# Mutations in an antibody Fv modelled against a DUF4248 protein

The target was the DUF4248 domain-containing protein of Flexibacter flexilis DSM 6793.

Target sequence (possibly one domain of the protein): MKEKEANNFNFTAMSKAQITEAYNFRDFKSVHARIKDIVNIGRRKMFTPKEVSLIVDALGPFGSKP

Starting heavy and light chains, each numbered sequentially: VH: QVQLQESGPGLVKPSETLSLTCTVSGGSSKSLFRAVGWIRQPPGKGLEWIGSIYLAGNTYYNPSLKSRVTISVDTSKNQFSLKMNSMTAADTAVYYCARLRSLPIPGRPFAVSIVVYYWGQGTLVTVSS VL: QSALTQPPSVSGAPGQRVAISCTGSSANIGGGNPVHWYQQLPRTAPKLLIYGGSNRPSGVPDRFSGSQSGTSASLVITGLQPEDEADYFCQSYDSSQRRWVFGTGTKVTVL

Modelled complex:
Amino acid sequence: MKEKEANNFNFTAMSKAQITEAYNFRDFKSVHARIKDIVNIGRRKMFTPKEVSLIVDALGPFGSKP
Amino acid sequence: QVQLQESGPGLVKPSETLSLTCTVSGGSSKSLFRAVGWIRQPPGKGLEWIGSIYLAGNTYYNPSLKSRVTISVDTSKNQFSLKMNSMTAADTAVYYCARLRSLPIPGRPFAVSIVVYYWGQGTLVTVSS
Amino acid sequence: QSALTQPPSVSGAPGQRVAISCTGSSANIGGGNPVHWYQQLPRTAPKLLIYGGSNRPSGVPDRFSGSQSGTSASLVITGLQPEDEADYFCQSYDSSQRRWVFGTGTKVTVL
């Protein structure tokens, strides 16, 4: 997919802890298991806005438990 | 470019189950790893959301249809499907499959709006005895 | 079910300006939920025209513009062209019904 409207679909960068809290999981390990084939954060502390967008497109709205 | 194509019977008898499939082609093989859904339009009328499904398997259905609708995904075939049981004449419509995007809502960090980014061509389903 | 209300039809001559209203309530547009617009040319599937109130996807001419304020949204077409003759639908989220809702639709006629 070509990124044409990045500013209009941009989420903000989020940490592992922020993503974990946003989906109401106990820990990041549970989140990681569901997203490891979608994004790879590696040793970084933050997901980029683009990576957050991919997570939401895959797992659904924040506040849900996938 | 991503293309969506509906397939299934054009005629369904009252009380029977509609089964439609949407095949995703073009673009990358990761096209199915995003939110998809179904929308319908009775002839000459407006649009009605049926439901959506995310990669993790969670589904969101229109409450007025939820009791008789199931949406599922088969990533091995690049397909997703709609089953709707107990069909009546009121369900006669053009059925569209759809590719969705989530848009964050300013000031509401745990909410998103759903945009229908790509529409299939549509398939007419007539419910008649 | 509360729908977003649109005028059934609007018309204009080529080159003129038309506006399409989308009227909701505090449960949808008035709650800060963005409005999206779709164009449906005769005998075709809808196509995304405007999203997030005012954003144009690639390929949509800048004569299409959207805005929203209060409980309402508006789609404006300037420099009306014959190919703009179509049905136009707005869409938003309704928090009281916990579902996405579409507007009643507006037919644009080019005279």

All structures and all changes in binding described here were computed, and none was checked by experiment.

## CDR-L2 and the heavy-chain loops

In round 1, the model suggested that R to S at position 56 of the light chain left affinity about where it was. The Fv could not be placed reliably on the target with either residue at this CDR-L2 position, so there were no contacts to interpret. The starting design remained the template.

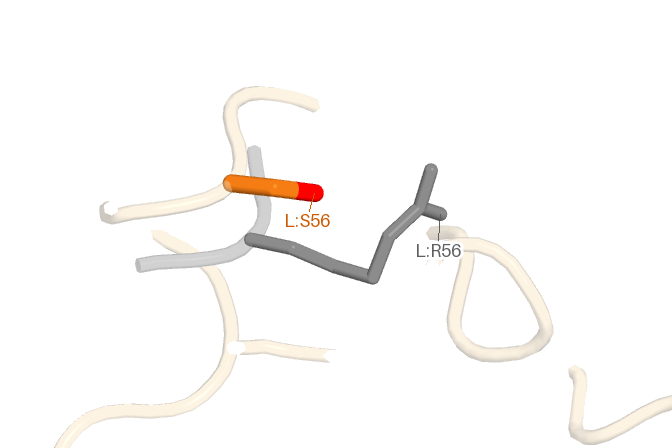
Light R to S at position 56, with the old side chain in gray and the new in orange; target residues are blue in the close-ups, but none lies near enough to appear here. Here and below, any dashes link polar atoms that lie close in one sampled model; the text goes by what most predictions agree on, which may be fewer bonds.

Round 2 combined heavy A to L at position 56, S to T at position 102 and L to Q at position 103, and the predicted affinity improved on the template. A defined binding mode emerged. In CDR-H2, heavy L56 lay against target R34, I38, A58 and L59 and formed a main-chain hydrogen bond with A58. In CDR-H3, heavy T102 met target V56 and heavy Q103 met target F9. The longer leucine plausibly filled a largely nonpolar patch that alanine could not span, although no mutation could be credited alone. All three were carried forward.

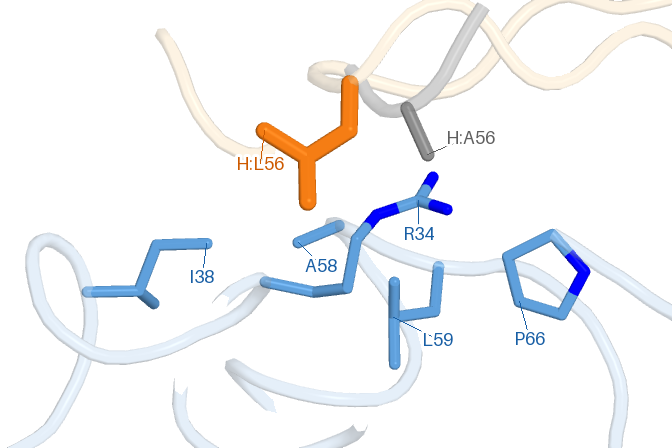
Heavy A to L at position 56, with target R34, I38, A58, L59 and P66.

When round 3 introduced heavy S to A at position 28, Y to M at position 54 and Q to N at position 103, predicted binding fell sharply. The binding mode became uncertain again. Heavy S28, in CDR-H1, had made no consistent contact, whereas heavy Y54, in CDR-H2, had covered target D57, L59, G60 and P61, and heavy Q103 had rested on target F9. Replacing a flat ring with a flexible chain, or shortening the glutamine, may have removed needed support. The template was retained.

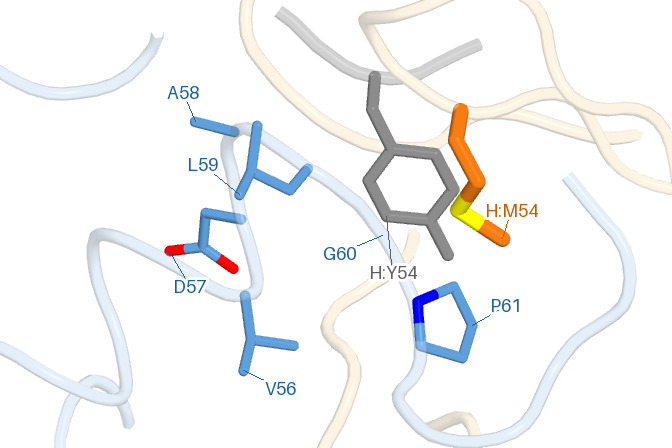
Heavy Y to M at position 54, with the target segment from V56 to P61.

In round 4, heavy N to S at position 58 appeared in the model to make the Fv a better binder. The CDR-H2 asparagine had hydrogen-bonded to the backbone of target L59 and contacted P66, while the serine only grazed L59 and K65. Its neighbours, however, gained backbone hydrogen bonds, heavy L56 to target R34 and heavy G57 to target A58. Heavy R101 also reached target D57, although heavy R34 lost its salt bridge to that residue and heavy Y60 its packing against target S64. The smaller side chain probably let the loop settle closer, and it was kept.

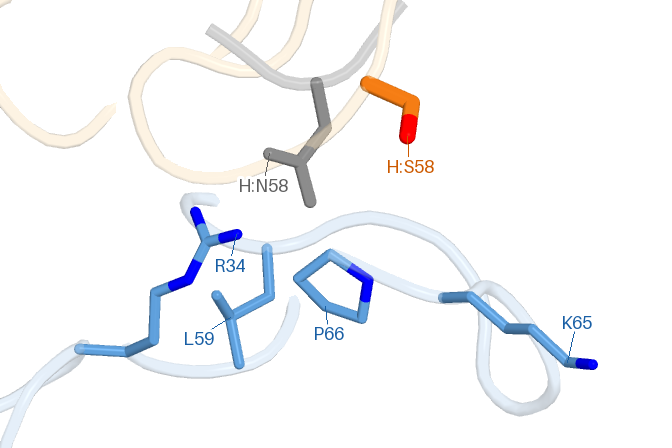
Heavy N to S at position 58, with target R34, L59, K65 and P66.

In round 5, heavy R to Y at position 34, heavy Y to L at position 60 and light N to L at position 55 yielded an Fv predicted to hold the target less firmly. Heavy R34, in CDR-H1, had brushed target L54 and D57, and the tyrosine brushed only D57. Heavy L60 packed against target P61, which Y60 had scarcely reached, and light position 55 stayed marginal to target N10. Removing a positive charge near an aspartate may have contributed, but these modest changes offered no clear cause. None was adopted.

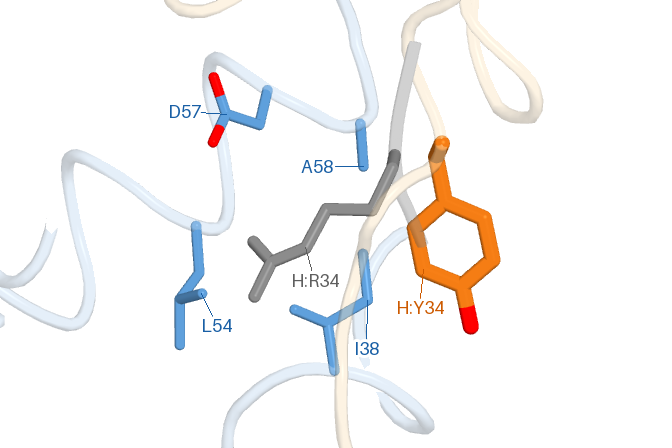
Heavy R to Y at position 34, with target I38, L54, D57 and A58.

## The third loops and their neighbours

For round 6, the model suggested that light W to L at position 100 raised affinity above that of the template. Neither residue made lasting contact with the target from this CDR-L3 position. Nearby light R98, however, gained a hydrogen bond to the backbone of target G63 and contact with S64. The effect was presumably indirect, with removal of the bulky indole letting the loop shift. The mutation joined the template.

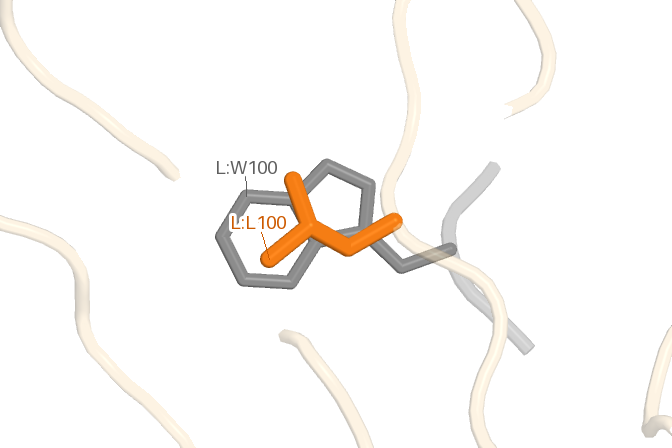
Light W to L at position 100, with no target residue near enough to be drawn.

Round 7 paired heavy F to L at position 110 with light P to L at position 57, and the computed affinity again improved. In CDR-H3, heavy F110 had contacted target M14, E21, A22 and F62, whereas the leucine kept only A22 and F62. Light position 57, in CDR-L2, had no stable contact before or after, and heavy Y60 lost its packing against target P61. The contacts thus did not explain the gain, which could have come from an easier fit of the smaller residue or from freeing the backbone of a proline. Both mutations were kept.

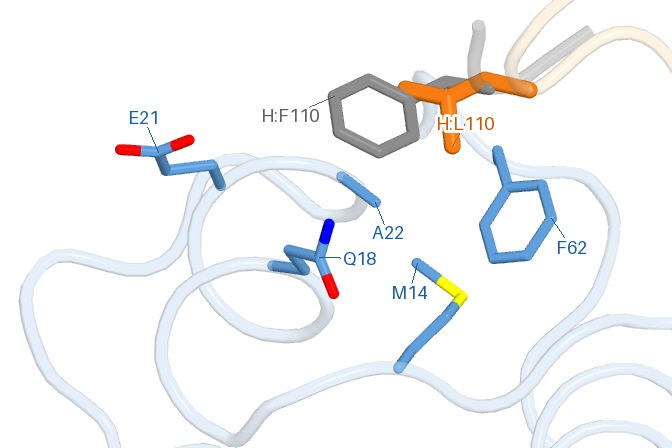
Heavy F to L at position 110, with target M14, Q18, E21, A22 and F62.

With heavy Y to H at position 54, L to A at position 56 and Q to F at position 103 in round 8, predicted binding went down. Heavy H54 hydrogen-bonded to the backbone of target D57 and still covered L59 and G60, but lacked the tyrosine's contacts with A58 and P61. Heavy A56 kept its backbone bonds but no longer reached target I38, and heavy F103 met target F9 as the glutamine had. Elsewhere, heavy I114 gained target P61, while heavy A35 lost its main-chain bond to target D57 and heavy L110 its contact with target F62. Reduced nonpolar coverage by CDR-H2 was a plausible cause, and the template stood.

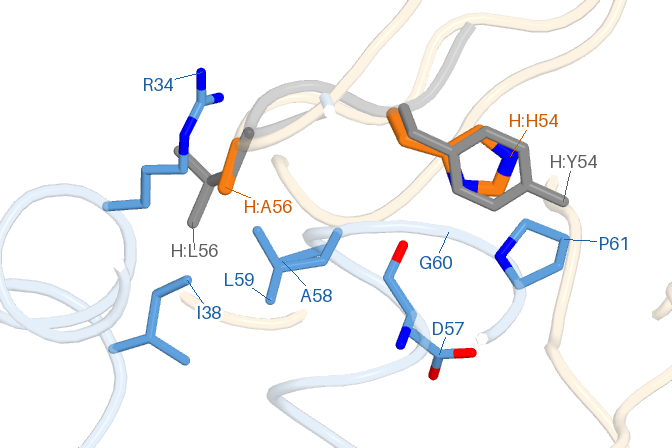
Heavy Y to H at position 54 and L to A at position 56, with target R34, I38 and D57 to P61.

## Around target E5, F9 and D57

In round 9, heavy S to T at position 31 appeared to leave the modelled Fv worse at binding. Both residues only skimmed target E5, but heavy K30 lost a hydrogen bond to the backbone of target I38, and heavy R34 lost a salt bridge to target E5. The added branch may have disturbed the conformation of CDR-H1. Serine was retained.

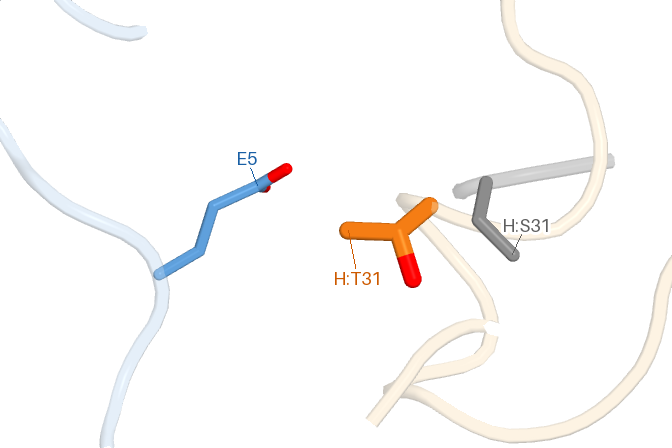
Heavy S to T at position 31, with target E5.

Heavy V to T at position 115, in round 10, gave an Fv with a weaker predicted hold on the target. This CDR-H3 valine had packed against target F9, whereas the threonine made no consistent contact. Heavy Y117 also lost target F9, and heavy R34 and Y118 lost their interactions with target E5. Because the two side chains are similar in shape, the likely cause was a hydroxyl replacing a methyl beside an aromatic ring. The mutation was dropped.

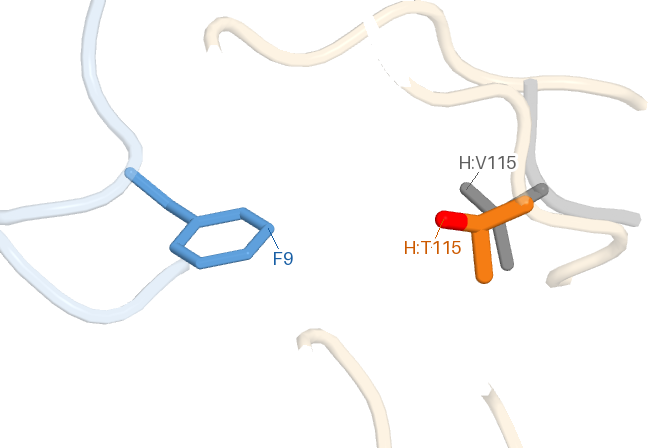
Heavy V to T at position 115, with target F9.

In round 11, the model suggested that heavy V to W at position 36, light G to I at position 30 and light R to Y at position 98 together increased affinity. The first two positions, in CDR-H1 and CDR-L1, made no stable target contact in either form. Light Y98 gave up the arginine's hydrogen bond to target G63 but kept S64 and added P61, a natural partner for an aromatic ring. Heavy R99 gained a salt bridge to target D57, and heavy L55 and S58 gained hydrogen bonds to the backbone of target A58 and K65, respectively.

Heavy K30 lost its bond to target I38, and heavy R34 its interactions with target E5 and D57, so the similar losses in round 9 were not necessarily decisive. All three mutations entered the template, their separate contributions unresolved.

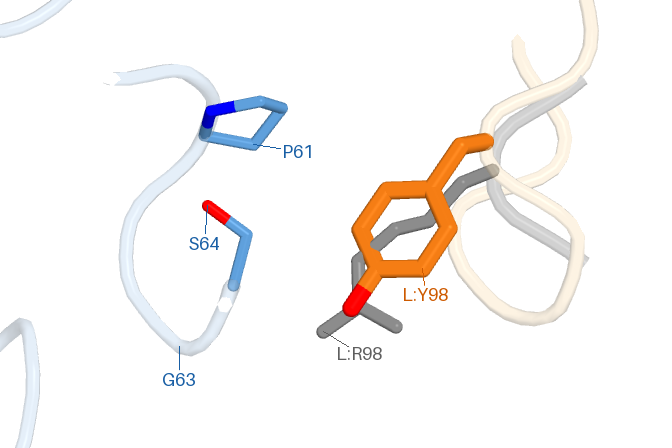
Light R to Y at position 98, with target P61, G63 and S64.

Round 12 tested heavy R to S at position 99 with light L to M at position 57, and the predicted affinity declined from that of the template. Heavy R99, in CDR-H3, had formed salt bridges with target E5 and D57, and light L57 had by then come to rest against target E3. Neither replacement held a contact. Heavy F33 also lost target I38, and heavy A35 its main-chain bond to target D57. Loss of the charge pairing was the likeliest explanation, though it was not tested alone. Both mutations were discarded.

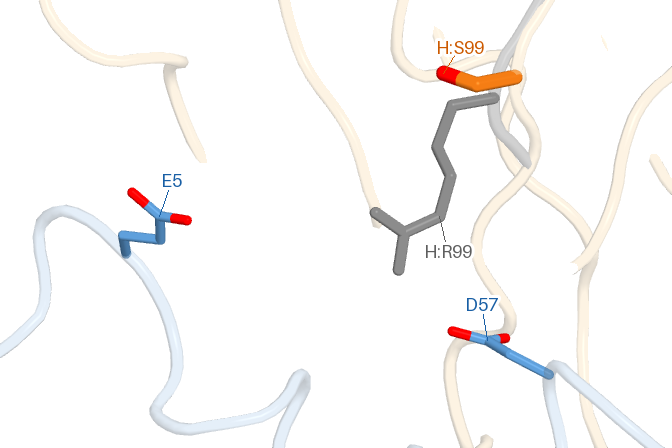
Heavy R to S at position 99, with target E5 and D57.

## Along CDR-H3 and at CDR-H2

When round 13 restored three starting residues through heavy L to A at position 56, T to S at position 102 and L to F at position 110, predicted binding dropped steeply. Heavy A56 again fell short of target I38, and heavy L55 lost its main-chain bond to target A58. Heavy S102 preserved the threonine's packing against target F11 and V56 and its hydrogen bonds to D57. Heavy F110 regained target M14 and E21, and heavy V112 gained target F11, yet these additions did not compensate. As in round 8, the result was consistent with a need for nonpolar bulk at heavy position 56. The template was unchanged.

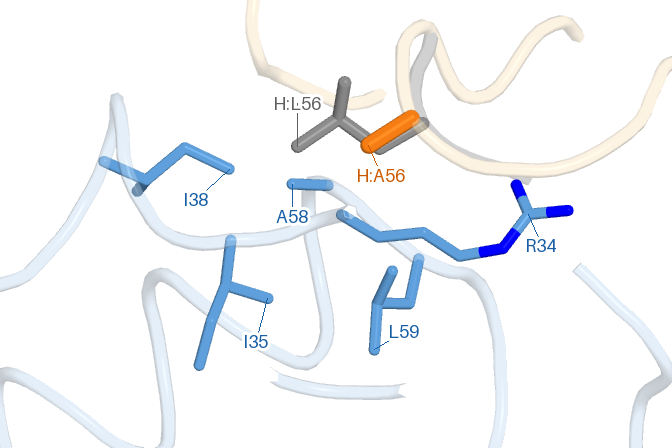
Heavy L to A at position 56, with target R34, I35, I38, A58 and L59.

In round 14, heavy T to N at position 102 and L to W at position 110 appeared in the model to make the Fv a poorer binder. Heavy N102 reproduced the threonine's contacts, and heavy W110 added target M14 and Q18 to A22 and F62. Once more, heavy V112 gained target F11 while heavy L55 lost its bond to target A58. A large ring at position 110 may have shifted the Fv at the expense of CDR-H2, although threonine 102 was also replaced both times. Neither mutation was kept.

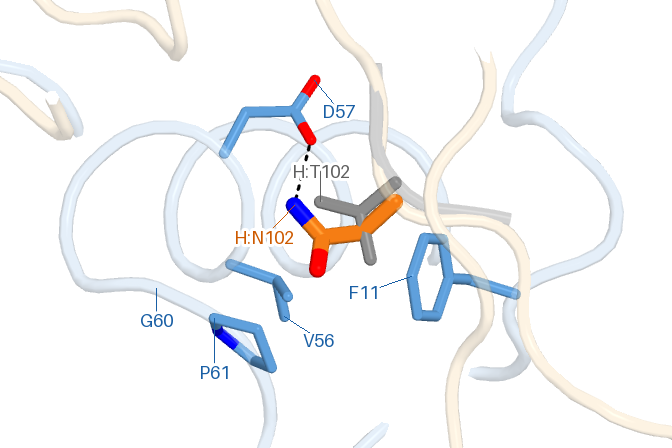
Heavy T to N at position 102, with target F11, V56, D57, G60 and P61.

In round 15, heavy Y to Q at position 117 produced an Fv predicted to hold the target about as firmly as the template. The tyrosine had hydrogen-bonded to the backbone of target K4 and A6 and packed against E5 and F9, while the glutamine only grazed A6 and F9. These contacts, in a possibly mobile loop near the target's N-terminus, seemed to contribute little. Tyrosine was left in place.

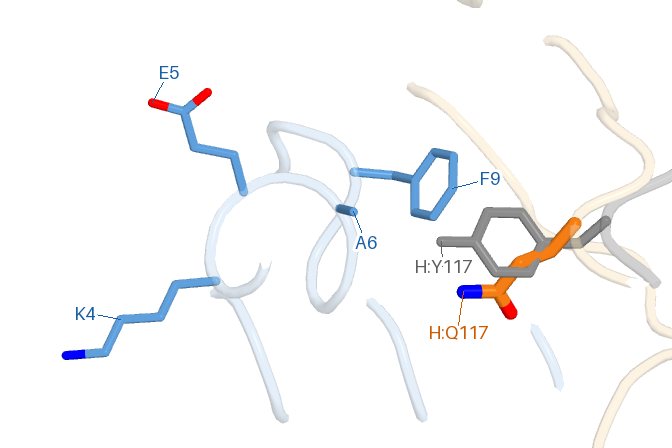
Heavy Y to Q at position 117, with target K4, E5, A6 and F9.

For round 16, the model suggested that heavy P to L at position 104 left affinity essentially unchanged. The proline had packed against target F9 and F11. The leucine made backbone hydrogen bonds to target F9 and N10 and contacted N10, F11 and F62, while heavy Y54 lost target L59. The new interactions may have been offset by that loss or by greater loop flexibility. The mutation was not adopted.

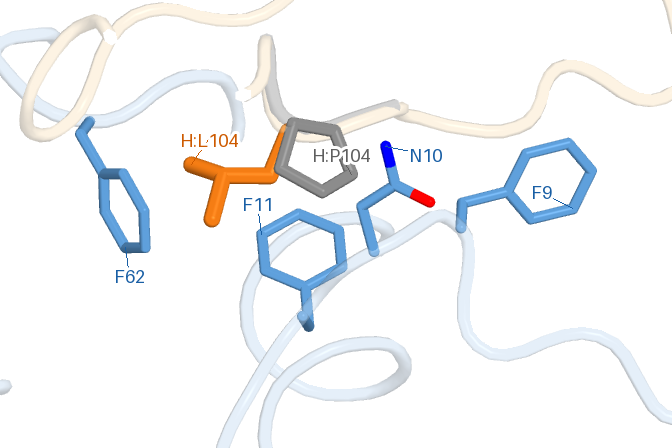
Heavy P to L at position 104, with target F9, N10, F11 and F62.

## The interface as a whole

The best design was the one from round 11, which had a well-defined modelled interface and was predicted to bind far better than the start. It carried the new heavy residues W36, L56, S58, T102, Q103 and L110 and the new light residues I30, L57, Y98 and L100.

Sequence of this design: VH: QVQLQESGPGLVKPSETLSLTCTVSGGSSKSLFRAWGWIRQPPGKGLEWIGSIYLLGSTYYNPSLKSRVTISVDTSKNQFSLKMNSMTAADTAVYYCARLRTQPIPGRPLAVSIVVYYWGQGTLVTVSS VL: QSALTQPPSVSGAPGQRVAISCTGSSANIIGGNPVHWYQQLPRTAPKLLIYGGSNRLSGVPDRFSGSQSGTSASLVITGLQPEDEADYFCQSYDSSQYRLVFGTGTKVTVL

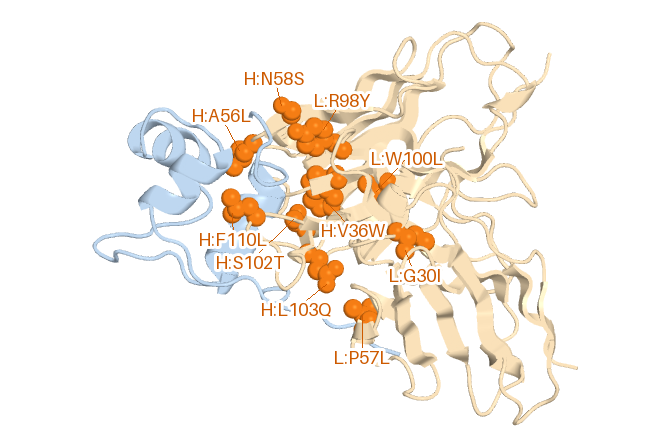
The whole final complex, with the target in pale blue, the binder in pale orange and the side chains that differ from the start as orange spheres.

The predictions favored a binder that fitted closely along target D57 to P61. Heavy A35 bonded to the main chain of target D57, and heavy L55, L56 and G57 to that of A58. This arrangement went with tyrosine at heavy 54 over target L59 to P61, leucine at heavy 56 against target I38, and a small serine at heavy 58. The target's acidic E5 and D57 were matched by arginines at heavy 99 and 101, with heavy T102 also hydrogen-bonding to D57. Target F9 favored a nonpolar valine at heavy 115, and the better designs had leucine at heavy 110 against target A22 and F62, tyrosine at light 98 beside target P61, and leucine in place of tryptophan at light 100.

The predictions argued against threonine at heavy 31 or 115. Less conclusively, because other mutations accompanied them, they also disfavored alanine at heavy 56, replacement of heavy Y54 or R99, and large aromatic residues at heavy 110. Heavy 104 and 117 tolerated the substitutions tried. Overall, the predictions favored side chains that preserved the backbone pairing, charge matching and nonpolar fit over those that merely touched more of the target.